# Mutating a minibinder against an FAD:protein FMN transferase

The target is an FAD:protein FMN transferase from the Terrabacteria group.

Target sequence: MNQVIEETKIWQMMGTTITLQVGHEEPSRLLAELGEWLHVYEHRFSAHDATSELMAINQAAGRQAVIVHPELFELIKLGKAHSCARNSYLNIAIGPVVQKWHIGFEDALVPTKAEITELLPLTDPHQIQLDEKMKTVFLTKPGMMIDLGALAKGYIADKLITHCRERNAAFALVNLGGNIVVFGESPRRSDGAWRIGLRNPKGSREESLAVVKLSNQSLVTSGIYERYLQNGSSVYHHIIDPKTGFPVKNDVASLTILSDSSVDGEIWTTRLFGASSLEVLKALEEQPGIEGAVVTKENQFLYTKGFEKI

Starting minibinder: MILRIEDIKELLKSDEIKKYKDGNIYLFYYDGVVFRYDSKKNLLLDFIDADEEEYEKKVKEEE

In silico complex, binder last:
Amino acid sequence: MNQVIEETKIWQMMGTTITLQVGHEEPSRLLAELGEWLHVYEHRFSAHDATSELMAINQAAGRQAVIVHPELFELIKLGKAHSCARNSYLNIAIGPVVQKWHIGFEDALVPTKAEITELLPLTDPHQIQLDEKMKTVFLTKPGMMIDLGALAKGYIADKLITHCRERNAAFALVNLGGNIVVFGESPRRSDGAWRIGLRNPKGSREESLAVVKLSNQSLVTSGIYERYLQNGSSVYHHIIDPKTGFPVKNDVASLTILSDSSVDGEIWTTRLFGASSLEVLKALEEQPGIEGAVVTKENQFLYTKGFEKI
Amino acid sequence: MILRIEDIKELLKSDEIKKYKDGNIYLFYYDGVVFRYDSKKNLLLDFIDADEEEYEKKVKEEE
């Protein structure tokens, strides 16, 4: 029988810290393979690298359809469907607005209402035309731009877990900028379940509001204090309302989603983030296969019945 | 959930819970986890997946 060896490796990529923990007979080789895939995915999905596969689509907006890698097509198709869903705060066509704000970069600025109003017509996700057989993506208007920043980390985390399974890993934990996905049993002396802290959105990165048990699932958290632009006394967080082009205004400080896949966690945190805390909980209780927790700006900790059980 | 911050004060009333207090900071052992809790701020500061031996070691480090 081959011995399972645990190893952890850390990368600084995609604007965040990525931590991979694997159990495998040759973990260093597996981690090297995963690192190679991380570079492939960064090149595939980046809206900031002019040479990325995604930017080829954006640069051809209004001009021609672009044949793309099947995984890029898959993520765009998924993102379009959820961007077009009723009451969704997810919009993968939000790129022109996100680029205008540029929150998280040194050149971030508060745009004028007039500047945003001029950009909003370029943010219609129905204007993303997909051809399933040819694997082409066409943005029908010049100036349109897909940004996959709300989805890509979760999609990549799921792909890394799939690679671990295909390589016969005994277990893996992916922490991709706070997106947690686990596979197999924890190597610790507990019941095999992974113990994950739910971050206090107003505290330091290590402070937790609760500790949960996680098995073969994902936890994704989005919060208004993670990335913001301060302009005098005003704070503009990074979660943009696709109707207004400005940060959402509600009572939610953070939203955590429990799901089987990390991309679904990204989808549902973003789809729901602009709703009130009570509307979020109602929507989550009605959505099969996911559970969630909300921390309000008044420090209430609210959650679905299924989330309570983990 | 293993532990919610709202439940900690009641949990710590139990004599069955292994705990150590230094000022406002508790180290306590519960359900295979060592927790560090600030009772004044009502904040869960840290946790590790541990057994009782690791808990005892952590307590000695705080002394």
């Amino acid at each position: 029988m081959n011995q399972v060896i645990e190893e952890t490796k850390i990368w600084q990529m995609m604007g965040t810290t990525i931590t991979l923990q694997v159990g495998h007979e040759e973990p260093s080789r597996l981690l090297a393979e995963l690192g190679e895939w991380l570079h492939v995915y960064e090149h595939r999905f980046s809206a900031h690298d002019a040479t990325s596969e995604l930017m080829a689509i954006n640069q051809a907006a209004g001009r021609q359809a672009v044949i793309v890698h099947p995984e890029l097509f898959e993520l765009i198709k998924l993102g379009k469907a959820h961007s077009c869903a009723r009451n969704s705060y997810l919009n993968i066509a939000i790129g022109p607005v996100v680029q205008k704000w540029h929150i998280g970069f040194e050149d971030a600025l508060v745009p004028t209402k007039a500047e945003i109003t001029e950009l909003l017509p370029l943010t219609d996700p129905h204007q993303i035309q997909l051809d399933e057989k040819m694997k082409t993506v066409f943005l029908t208007k010049p100036g349109m731009m897909i940004d996959l920043g709300a989805l890509a980390k979760g999609y990549i985390a799921d792909k890394l877990i799939t690679h671990c399974r295909e390589r016969n890993a005994a277990f893996a934990l992916v922490n991709l900028g706070g997106n947690i996905v686990v596979f197999g049993e924890s190597p610790r002396r507990s019941d095999g379940a992974w113990r994950i802290g739910l971050r206090n959105p107003k505290g330091s990165r290590e402070e937790s509001l609760a500790v949960v048990k996680l098995s073969n699932q994902s936890l994704v958290t989005s919060g208004i204090y993670e990335r913001y632009l301060q302009n005098g006394s005003s704070v503009y967080h990074h979660i943009i309302d696709p109707k207004t082009g400005f940060p959402v205004k509600n009572d939610v400080a953070s939203l955590t989603i429990l799901s089987d896949s990390s991309v679904d966690g990204e989808i549902w945190t973003t789809r729901l983030f602009g709703a009130s805390s009570l509307e979020v909980l109602k929507a989550l209780e009605e959505q099969p296969g996911i559970e969630g927790a909300v921390v309000t700006k008044e420090n209430q900790f609210l959650y679905t019945k299924g989330f309570e059980k983990i | 959930m293993i532990l919610r911050i709202e439940d900690i004060k009641e949990l710590l009333k139990s004599d069955e819970i292994k705990k150590y207090k230094d000022g406002n900071i508790y180290l306590f052992y519960y359900d295979g986890v060592v927790f560090r809790y600030d009772s004044k701020k009502n904040l869960l500061l840290d946790f590790i997946d541990a057994d009782e031996e690791e808990y005892e070691k952590k307590v000695k480090e705080e002394e």

Every structure and every effect on binding described here is a computational prediction, not a measurement.

Round 1. L3A+F35N changes two hydrophobic binder residues that meet the target's Val211. Leu3 forms a backbone-to-backbone hydrogen bond with it, and Phe35 rests its ring against it. Predicted affinity decreases sharply, and the model cannot place the variant on the target with confidence. Alanine can still make a backbone bond, so the likelier cause is lost hydrophobic bulk, at the interface or within the binder, though either mutation could be responsible.

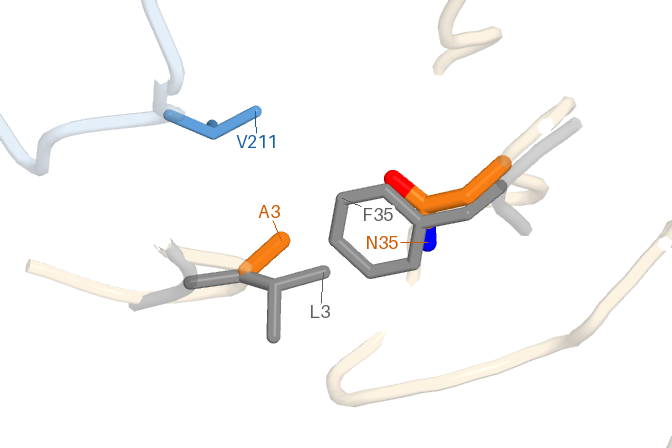
L3A+F35N beside target Val211, with old side chains in gray, new ones in orange and target residues in blue. These views use one predicted model apiece and draw its polar contacts as dashes; the text goes by what most predictions agree on, which may be fewer bonds.

Round 2. R4H+F47L alters the binder's Arg4, which hydrogen bonds to target Tyr303, and Phe47, which lies across target Arg195, Ile196, Gly197 and Val211. The variant ranks far lower than the starting design and has no reliable docked structure. Histidine has less reach than arginine, and leucine lacks the flat face that can cover a glycine in a strand. Both are plausible costs, and this pair does not separate them.

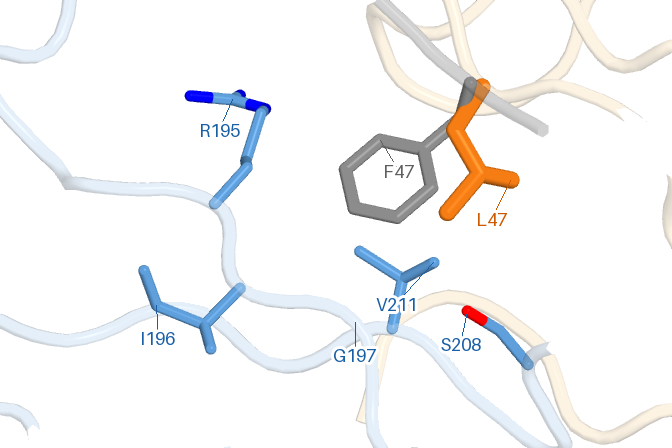
F47L with target Arg195, Ile196, Gly197, Ser208 and Val211.

Round 3. In L43V+D49P, the binder's Leu43 only grazes target Asn200 and Glu207. Asp49 sits against target Arg188 and Arg195, with a backbone hydrogen bond to Arg188. Predicted binding is reduced, and the binding mode becomes uncertain. Proline in a strand is a natural suspect, but with both mutations made together that is only a guess.

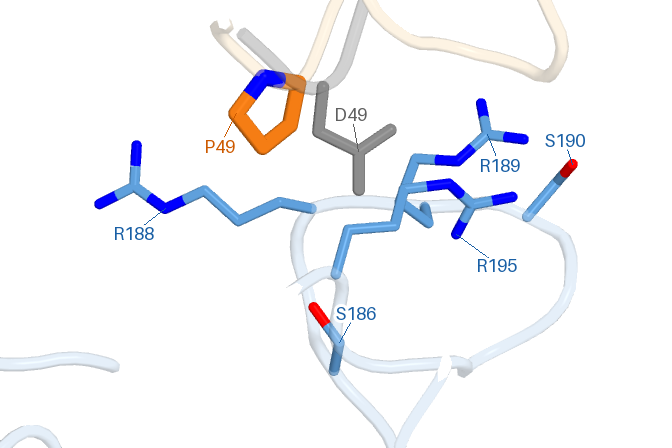
D49P near target Arg188, Arg189 and Arg195.

Round 4. M1Y+V33E replaces the binder's Met1, which nestles among target Val212, Phe301, Tyr303, Glu308 and Ile310 and pairs its backbone with Glu308. It also replaces Val33, which leans on target Arg195. This design is predicted to bind more weakly, with no dependable pose to inspect. A rigid tyrosine may fit poorly where flexible methionine lay. Glutamate might seem a good partner for an arginine, but any benefit it brings is not enough to rescue the pair.

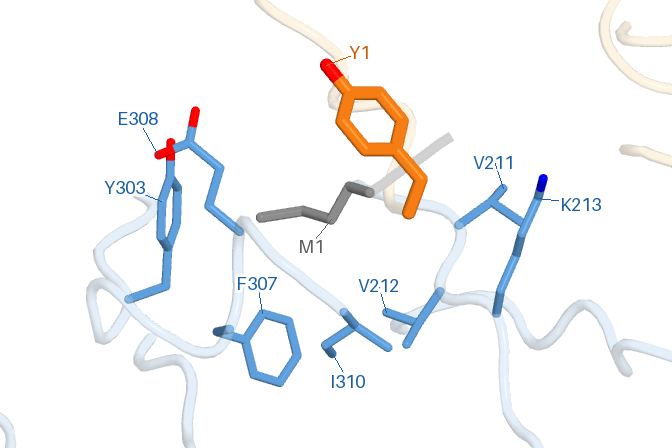
M1Y among target Val212, Tyr303, Glu308 and Ile310.

Round 5. M1G+L3N makes two changes in the binder's first strand, where Met1 fills the largely hydrophobic patch around target Val212 and Phe301, and Leu3 bonds to the backbone of target Val211. The result is a large decrease in predicted affinity, and no trustworthy complex emerges. Glycine and asparagine both remove nonpolar surface and both favor strands less, so together they may loosen this segment's hold on the target.

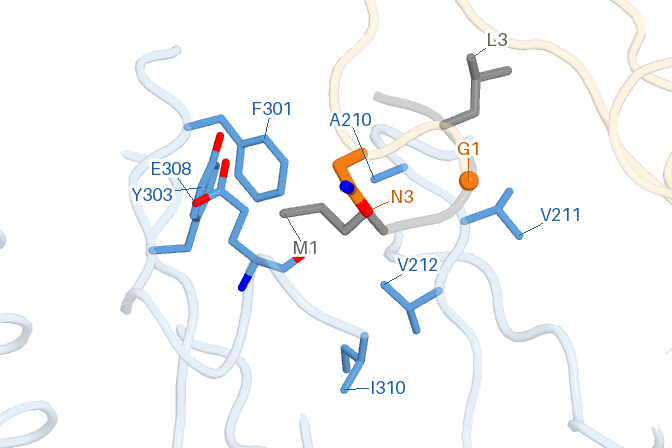
M1G+L3N, overlaid on the earlier design's pose, with target Val211, Val212, Phe301 and Tyr303.

Round 6. L44I+D51S pairs an interface position with a more distant one. The binder's Leu44 touches target Ser208 and hydrogen bonds with it backbone to backbone, while Asp51, in a loop, has no consistent target contact. Predicted binding is essentially unchanged, so the starting design remains the best so far. Ile44 keeps the Ser208 interactions and also reaches target Ala210, and Ser51 stays clear of the interface. Elsewhere, binder Leu43 settles against target Asn200 and binder Met1 loses touch with target Ile310. Isoleucine appears to be tolerated, with these small gains and losses perhaps cancelling.

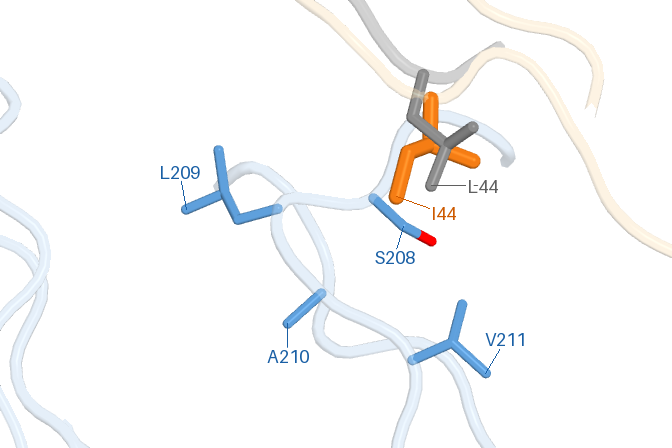
L44I alongside target Ser208, Leu209, Ala210 and Val211.

Round 7. D49P now comes alone, replacing the binder aspartate that lies against target Arg188 and Arg195. It ranks lower than the best design so far, and its placement on the target is unclear. This mutation is therefore enough to account for the result of round 3. Proline removes a negative charge from an arginine-rich neighborhood and constrains the backbone, which could disturb the hydrogen bond to Arg188.

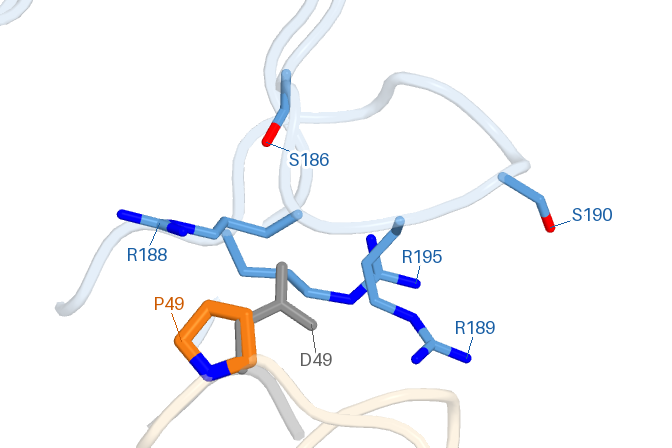
D49P with target Ser186, Arg188, Arg189, Ser190 and Arg195.

Round 8. M1H puts a histidine in place of the binder methionine that contacts target Val212, Phe301, Tyr303, Glu308 and Ile310. Predicted binding is greatly reduced, and the model settles on no convincing arrangement. Here the effect belongs to position 1 alone. Taken with the tyrosine and glycine variants, it suggests that this spot suits a flexible, nonpolar side chain better than a ring or no side chain at all.

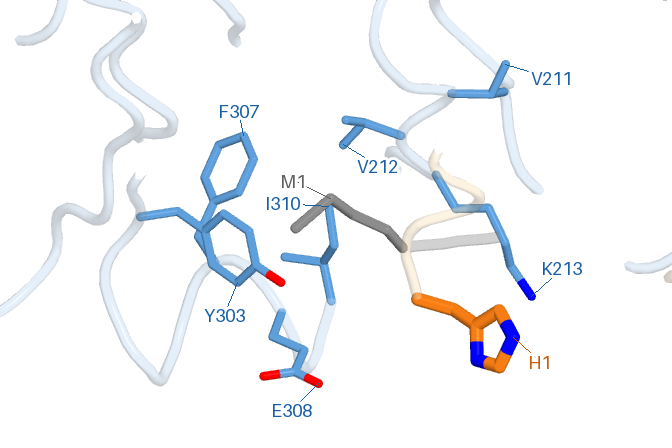
M1H near target Val212, Tyr303, Glu308 and Ile310.

Round 9. F47Y adds just a hydroxyl to the binder ring that covers target Arg195, Ile196, Gly197 and Val211. Predicted affinity decreases, and the docking is too uncertain to show new contacts. The hydroxyl may be crowded, or buried without a hydrogen-bond partner. A snug, nonpolar site shaped for phenylalanine would fit both this result and the leucine variant of round 2.

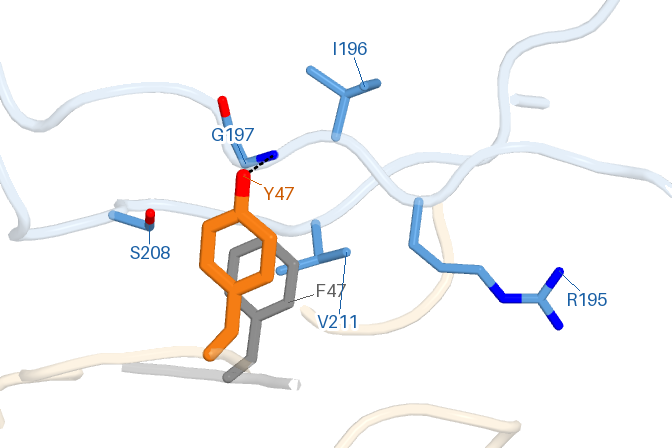
F47Y next to target Arg195, Ile196, Gly197 and Val211.

Round 10. M1H+L45F combines the swap of binder Met1, in its patch around target Val212 and Phe301, with a larger residue for binder Leu45, which just brushes target Glu206 and Glu207. The pair is predicted to bind far more weakly, again without a well-defined complex. M1H had a large effect by itself, so we learn only that Phe45 does not make up for it.

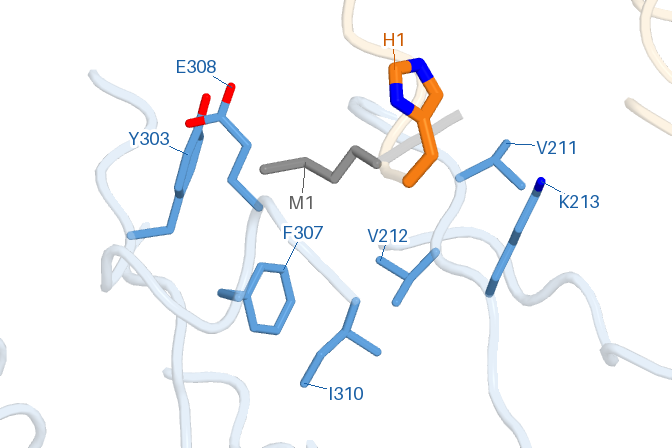
M1H with target Val211, Val212, Lys213, Tyr303 and Glu308.

Round 11. V33T+L44I changes the binder's Val33, which rests on target Arg195, and Leu44, the backbone partner of target Ser208. Predicted affinity increases substantially, making this the best design so far, and both mutations are carried forward. Thr33 gives up the Arg195 contact and hydrogen bonds to target Arg189, while Ile44 retains Ser208 and adds Ala210. The binder's N-terminus shifts too. Met1 leaves target Val212, Phe301 and Tyr303 to lie against Lys213 and bond with its backbone, and Ile2 gains target Phe307.

Threonine keeps valine's branched, strand-friendly shape while offering a hydroxyl, which plausibly suits this polar edge better than valine or the longer, charged glutamate. The flat outcome with L44I in round 6 hints that Thr33 matters, but neither mutation is tested alone, so the gain belongs to the pair.

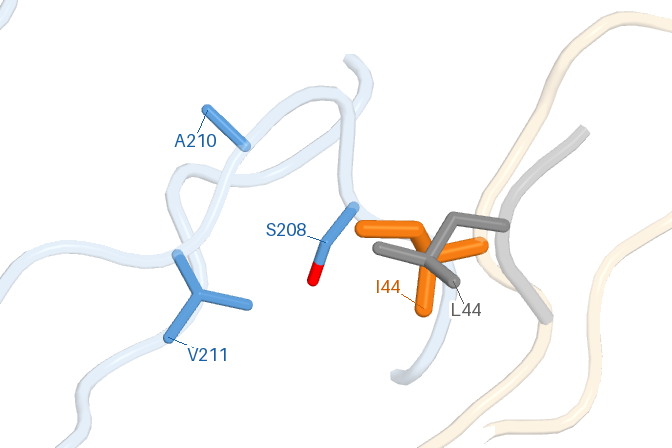
L44I with target Ser208, Ala210 and Val211.

Round 12. F35I+I44A is made on this new background. The binder's Phe35 now has only glancing contact with target Val211, and Ile44 lies against target Ser208 and Ala210, bonding to the backbone of Ser208. The variant ranks far lower and cannot be docked with any certainty. Alanine probably covers too little of the target's strand. Phe35 may also support the binder's own fold, which would fit round 1, but neither round isolates it.

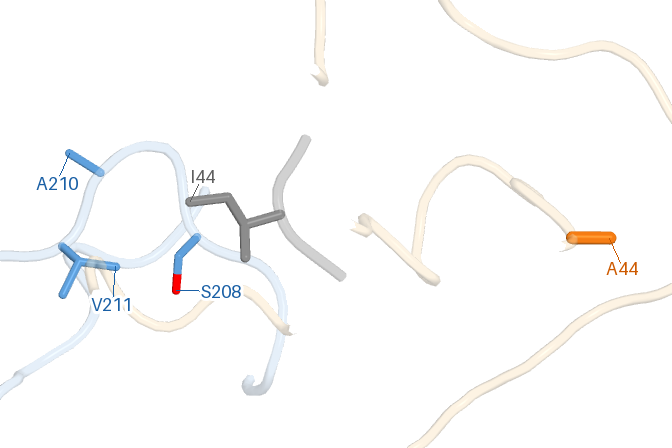
I44A, overlaid on the earlier design's pose, with target Ser208, Ala210 and Val211.

Round 13. I2V+I44T trims the binder's Ile2, now in contact with target Val212, Phe307 and Glu308, and adds polarity at Ile44, over target Ser208 and Ala210. Predicted binding is much reduced, leaving no reliable geometry to examine. Both replacements keep a branched shape but give up nonpolar bulk, so close hydrophobic packing may matter at one or both sites. At position 44, this reading agrees with the leucine, isoleucine and alanine variants.

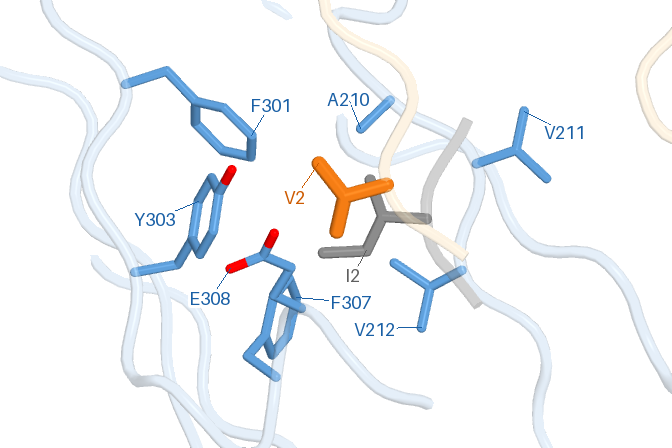
I2V among target Val212, Phe301, Phe307 and Glu308.

Round 14. L43V shortens the binder leucine that, in the best design so far, sits against target Asn200. The design is predicted to bind much more tightly, and the mutation is kept. Val43 contacts target Glu207 instead. Binder Lys41 gains a salt bridge with that same glutamate, and binder Asp7 comes up against target Lys309. Valine favors strands, and its smaller size may let this edge of the binder sit closer. The same mutation appeared in round 3, where the proline may have masked it, although the background was also different.

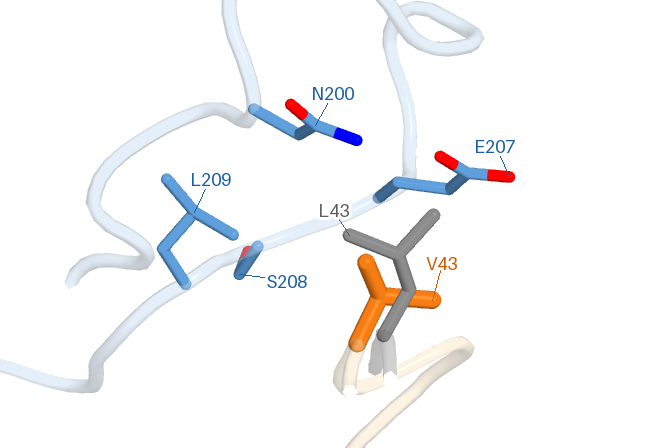
L43V with target Asn200, Glu207, Ser208 and Leu209.

The best design overall carries V33T+L43V+L44I. It ranks far higher than the start, and its interface is modelled with confidence.

Final minibinder: MILRIEDIKELLKSDEIKKYKDGNIYLFYYDGTVFRYDSKKNVILDFIDADEEEYEKKVKEEE

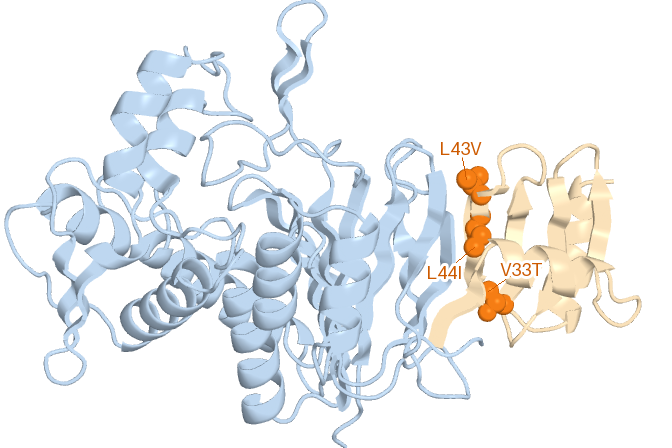
The whole final complex, with the target in pale blue, the binder in pale orange and the side chains that differ from the start as orange spheres.

So what does this target want? The predictions favor a binder that pairs its backbone with the target's strand from Ser208 to Lys213, using positions 1, 3 and 44, and covers the adjoining surface with nonpolar side chains. Methionine is preferred at position 1. Ile2 meets target Ala210, Val212, Phe301 and Phe307, and Phe47 lies over target Arg195, Gly197 and Val211. Position 44 appears to need the bulk of isoleucine or leucine, while its neighbor at 43 does better with the smaller valine.

Around this core, the modelled interface relies on polar partners. Binder Thr33 hydrogen bonds to target Arg189, and binder Arg4 to target Tyr303. Salt bridges join binder Asp31 to target Arg195 and Lys213, binder Asp7 to target Lys309, and binder Lys41 to target Glu207, although Asp31 also sits near the like charge of target Asp191. Binder Asp49 stays against the target's arginine-rich loop.

The clearest things to avoid, each predicted to weaken binding by itself, are histidine at position 1, tyrosine at 47 and proline at 49. The predictions also argue against shrinking the hydrophobic residues at 2, 3, 35 and 44 or making them polar, though that evidence comes only from paired mutations.